Mutating a nanobody against a flavodoxin domain protein

A patch of helix and loop offers a binder an awkward mixture of polar side chains, backbone groups and nonpolar surface. Each polar group covered on binding gives up water and needs another partner, while the surrounding atoms must fit without crowding. Here a nanobody faced such a patch on a flavodoxin domain-containing protein from Weissella confusa. All structures and binding effects are computed estimates that only experiments could confirm.

Target sequence, possibly one domain of the protein: MSAVIIYDTKYGHTATYANWIADELHISKYRLDEIGALDLSTYDTIIFGGPIFNGRIKIANLINSELANLNACEIIFFSVGLHPIDRDYFSSICTQNFDYPAQQRVHFYQLQGAVNPENLNGGIG

Starting nanobody: QVQLVESGGGLVQPGRSLRLSCAASGYTISSAAMAWYRQAPGKQRELVASIYGNGNTDYADSVKGRFTISRDNGKNTVYLQMNSLKPEDTAVYYCNVGYRDYWGQGTQVTVSS

Predicted structure:
């Protein structure tokens, strides 16, 4: 089985999970800004990770855009947040960020992460 | 291998129209965010228009009302209809797959009296 992790991260929480999954599965990981011309269609499974900020999932833009080129792939999305959000609210966020075809094909997960992104390191500034 | 080929550029008088095409191969554009950029001599490449898989579009202020981006999924092709052309529209126009490093070679548009 071939798999890859593509992730967006702002405060390191998503990157921490991406690192753990990549180590456990012995697979490559790439930040969203590193994928360039990488051919994602060669993988059996693509695991996307990204935070939710103000109801927006930035990496959803890539998933929506690529979907027609990933017909043979299993597609997983995970988010990382300080607190698990209400299931109905999470579903609403996914509906707002993912186009209808992606809503039908993507497997969505919420993962609990570290403390509040605005307060991640207590701030040096 | 992903290839984007732009065409339809040329020399035209101000006020005239051109239609640019971007034919994609090795990549299905039907869900993709697609964009047109342009670069005039001595200037940075700038975003002109975007079209998204859901059909939404976005335009630079300088071209709103004059340019229209569209796509034909059956031909795997993106278009830029450019009306009421001005000398400041003179540039090389590039097609791009959004969020990816897939670019065409560009097509020259020159608007001159």

Residues are numbered sequentially along each chain, without an antibody numbering scheme. The nanobody's CDR1 and CDR3 loops lay against the target's helical residues N61 to N69 and a neighboring stretch, I35 to L38. Each trial was compared with the baseline, the best design up to that point.

The first trial combined T28Q and S31I in CDR1. T28 rested on the target's A68 and made a backbone hydrogen bond to N69, while S31 hydrogen-bonded to the backbone of N64, S65 and A68. The pair was predicted to weaken binding greatly, and no reliable pose emerged. Isoleucine lacks serine's hydroxyl, a plausible cause, but the two effects could not be separated.

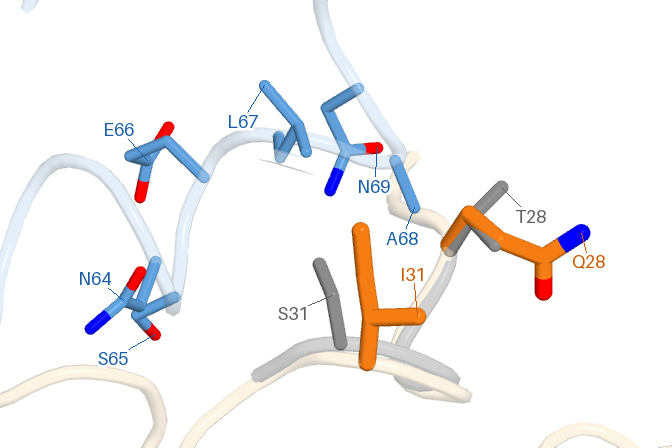
T28Q and S31I overlaid on the baseline pose near target N64 to N69, with old side chains gray, new ones orange and target residues blue. Dashes in these pictures mark polar contacts in a single prediction; the text goes by what most predictions agree on, which may be fewer bonds.

Trial 2 paired G98D with Y102F in CDR3. G98 only grazed the target's S65, whereas Y102 lay against A37 and hydrogen-bonded to its backbone. The variant ranked far lower and could not be placed with confidence. Aspartate may have brought an unwelcome negative charge near the target's E66, though this trial isolated neither mutation.

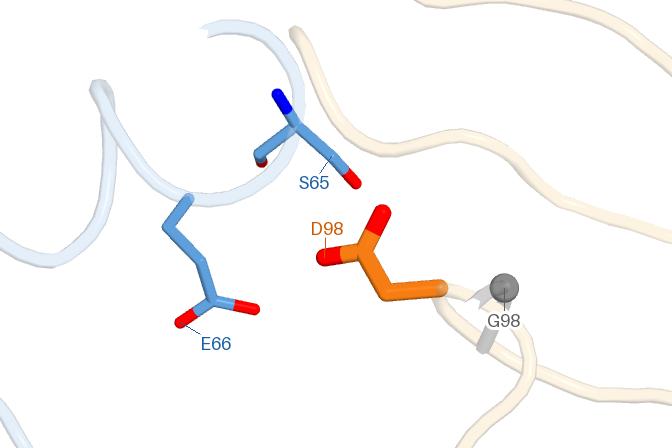
G98D overlaid on the baseline pose beside target S65 and E66.

Trial 3 made A32N in CDR1, where the alanine had only slight contact with the target's S65. A much weaker binder was expected, with no dependable pose. The larger amide may have lacked room.

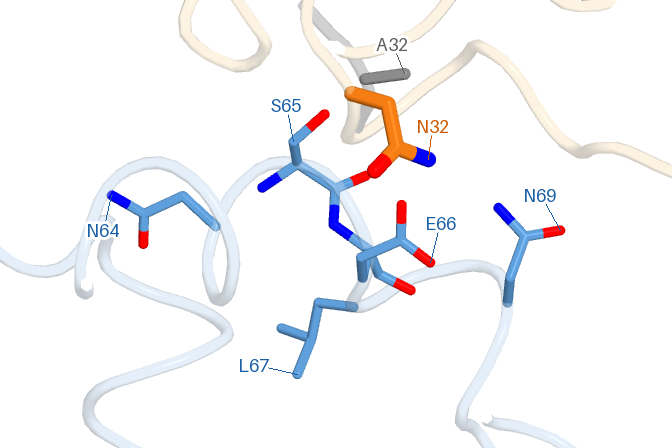
A32N overlaid on the baseline pose near target N64, S65, E66, L67 and N69.

In trial 4, A32P replaced the same alanine beside the target's S65. It ranked far lower, and its placement was uncertain. Proline restricts the backbone and removes its amide hydrogen, either of which might have disturbed the loop.

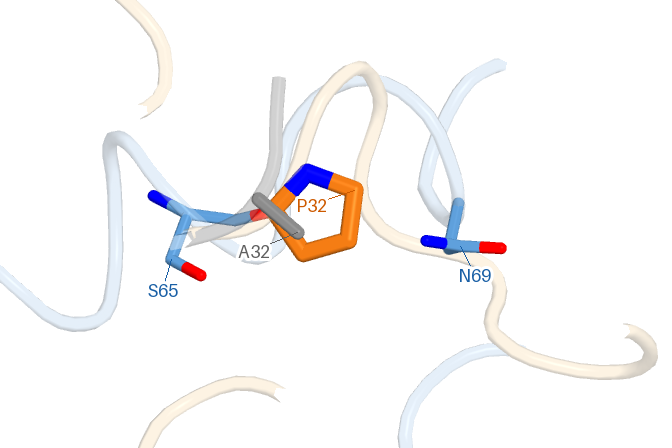
A32P overlaid on the baseline pose near target S65 and N69.

Trial 5 introduced Y27H in CDR1. The tyrosine hydrogen-bonded to the target's E66 and lay across E66 and N69. Predicted binding weakened sharply, leaving no trustworthy pose. Histidine is also aromatic and polar, but it may have been too short to do both jobs.

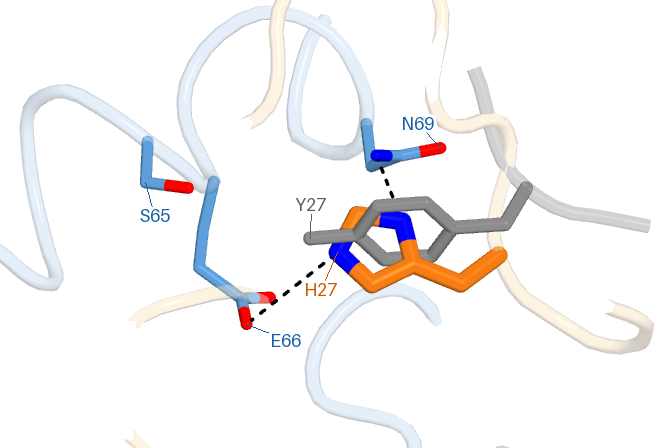
Y27H with target S65, E66 and N69.

Trial 6 tested R100Y in CDR3. The arginine formed a salt bridge with the target's E66, pressed against I35 and E66, and hydrogen-bonded to the backbone of G36 and L38. The variant ranked far lower, without a credible pose. A neutral ring probably could not replace a charged group that donates hydrogen bonds in several directions.

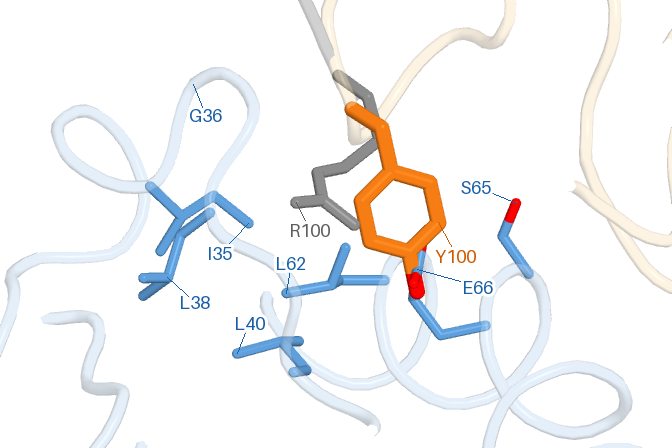
R100Y overlaid on the baseline pose among target I35, G36, L38, L40, L62, S65 and E66.

Trial 7 made N54Y in CDR2, where the asparagine just brushed the target's D99. The ranking was essentially unchanged, and the baseline stayed. Tyrosine made equally little contact with D99, suggesting a peripheral position.

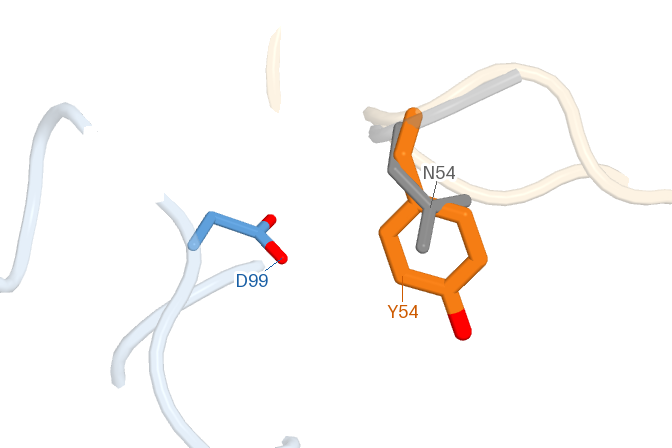
N54Y beside target D99.

Trial 8 returned to the alanine that grazed the target's S65, with A32L. This was predicted to weaken binding severely and gave no reliable pose. Polar, cyclic and nonpolar replacements had now fared alike, so the small size of alanine probably mattered.

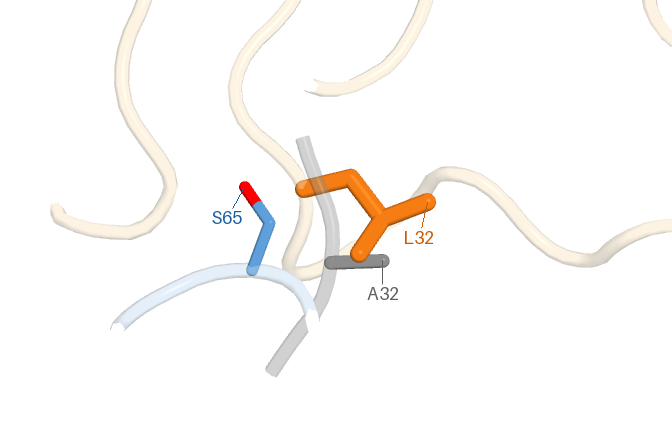
A32L beside target S65.

Trial 9 made Y102F alone, removing the hydroxyl from the ring that lay on the target's A37 and hydrogen-bonded to its backbone. The variant ranked higher and became the baseline. F102 kept the packing without the hydrogen bond, and the nanobody's S31 gained a bond to the backbone of the target's L67. The lost bond may have been worth little against the cost of taking a hydroxyl out of water. The result also pointed to G98D as the likely problem in trial 2.

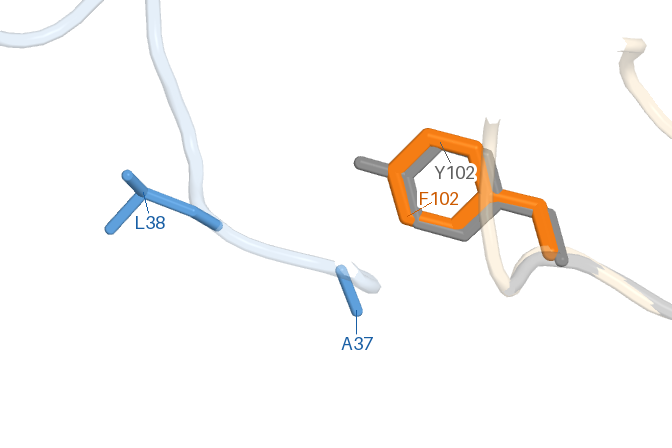
Y102F beside target A37 and L38.

Trial 10 tried A33Y in CDR1, where the alanine's backbone hydrogen-bonded to the target's S65. The result was expected to be a far weaker binder. That bond survived, and new packing appeared between the nanobody's A32, Y52 and Y99 and the target's S65, N61 and L32, respectively. However, S31 lost its bonds to the backbone of S65, L67 and A68. The large ring probably shifted CDR1, at a cost the added packing could not repay.

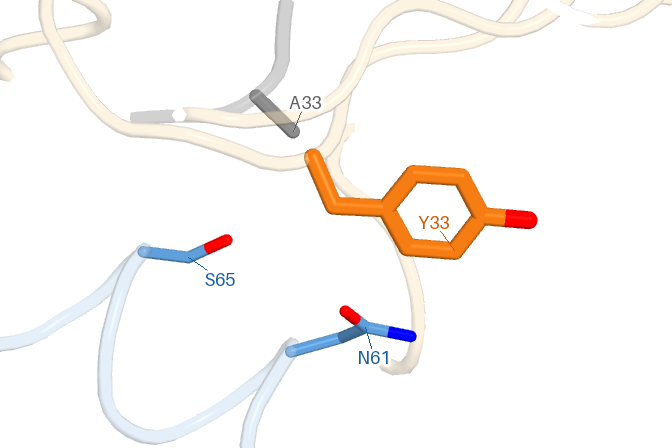
A33Y near target N61 and S65.

In trial 11, R100K replaced the arginine that paired with the target's E66 and bonded to the backbone of G36 and L38. It ranked far lower, and the pose was uncertain. Lysine kept the positive charge, so the reach and flat, branched head of arginine seemed to matter as well.

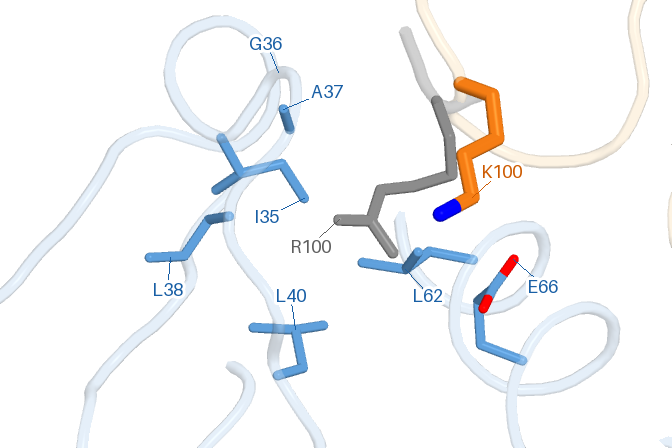
R100K among target I35 to L38, L40, L62 and E66.

Trial 12 made S31T. In the baseline, the serine hydrogen-bonded to the backbone of the target's S65, L67 and A68 and rested against A68. The mutation was predicted to strengthen binding and was carried forward alongside Y102F. T31 kept the bonds to S65 and A68 and exchanged the one to L67 for packing against that residue. Its extra methyl group probably improved the fit while the hydroxyl went on satisfying the backbone.

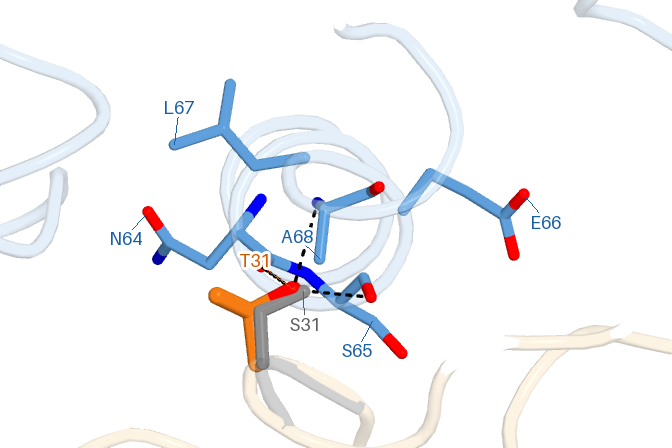
S31T beside target N64 to A68.

Trial 13 followed with T31V, replacing the threonine that bonded to the target's S65 and A68 and packed against L67 and A68. Binding was predicted to weaken greatly. V31 made only glancing contact with N64, S65 and A68, and the nanobody's A32 lost a backbone-to-backbone hydrogen bond with S65. Valine has nearly threonine's shape with a methyl in place of the hydroxyl, which strongly suggested that the hydroxyl anchored this loop.

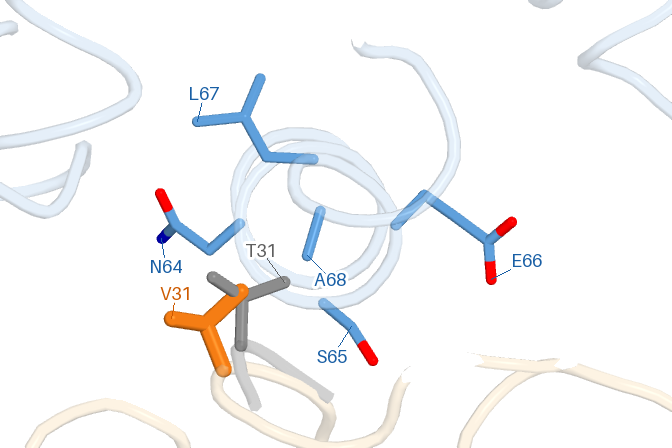
T31V beside target N64 to A68.

Trial 14 introduced Y27R, replacing the ring that covered the target's E66 and N69 and hydrogen-bonded to E66. The variant ranked far lower and had no dependable pose. Although arginine could in principle pair with glutamate, its flexible chain, like the shorter histidine, may have been unable to reproduce tyrosine's fit.

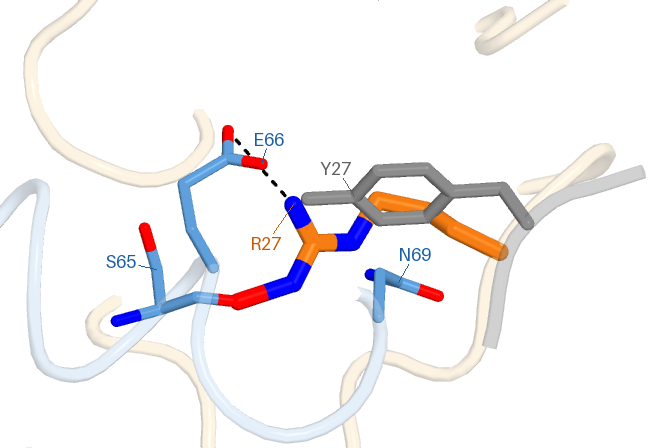
Y27R with target S65, E66 and N69.

Trial 15 combined Y27I with F102Y, changing the tyrosine on the target's E66 and N69 and the phenylalanine on A37. A much weaker binder was expected, and no convincing pose was found. Y102 had been compatible with the starting pose, so the loss of Y27's ring and hydroxyl was the likelier main cause, though it was not isolated.

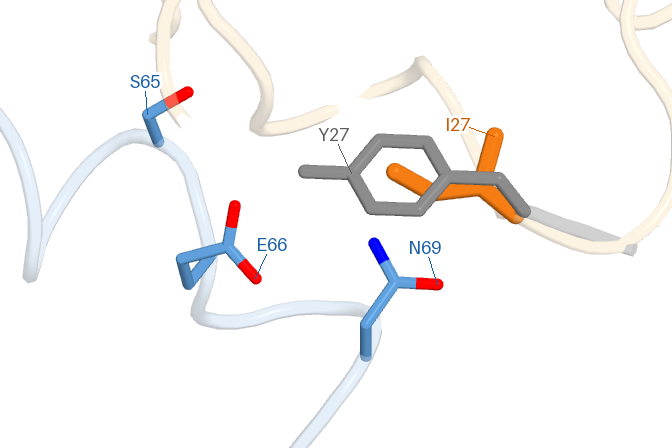
Y27I overlaid on the baseline pose near target S65, E66 and N69.

Trial 16 paired A33S with G98M. A33 made a backbone hydrogen bond to the target's S65, which G98 only grazed. The variant ranked higher and became the baseline. S33 kept the backbone bond and M98 still had little contact with S65, so the contacts did not explain the gain, and neither mutation could be credited alone.

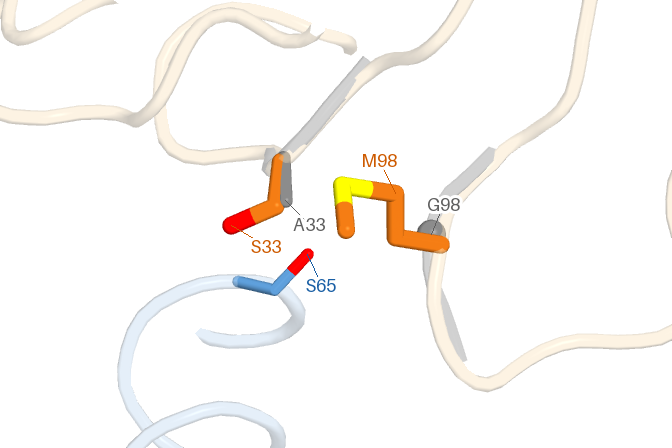
A33S and G98M beside target S65.

The best design overall carried S31T, A33S, G98M and Y102F. It ranked far higher than the starting nanobody, and its interface was predicted with confidence.

Final nanobody: QVQLVESGGGLVQPGRSLRLSCAASGYTISTASMAWYRQAPGKQRELVASIYGNGNTDYADSVKGRFTISRDNGKNTVYLQMNSLKPEDTAVYYCNVMYRDFWGQGTQVTVSS

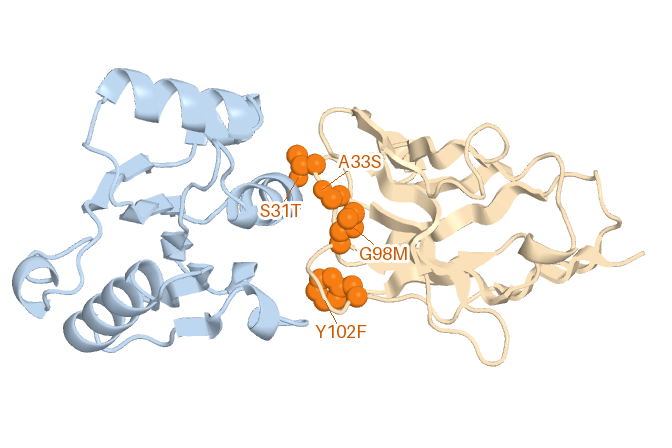
The whole final complex, with the target pale blue, the nanobody pale orange and the side chains that differ from the start as orange spheres.

For this target, the predictions favored precise polar anchors with modest packing around them. They favored tyrosine at nanobody position 27 and arginine at 100, both engaging the target's E66, with R100 also bonding to the backbone of G36 and L38. Position 31 did best with a small hydroxyl-bearing side chain, preferably threonine, against the backbone of N64, S65 and A68. Small residues at 32 and 33 suited the close approach to S65, and phenylalanine at 102 suited A37. The nanobody's T28, Y99 and D101 also held contacts, on A68 and N69, on N61, L62 and S65, and on G36, respectively, but none was tested alone.

The predictions argued against replacing Y27 or R100, even with chemically related residues, removing the hydroxyl at 31, or adding bulk at 32 or a large ring at 33. Position 98 accepted methionine alongside A33S, while aspartate there was suspect, and tyrosine at 54 offered no advantage.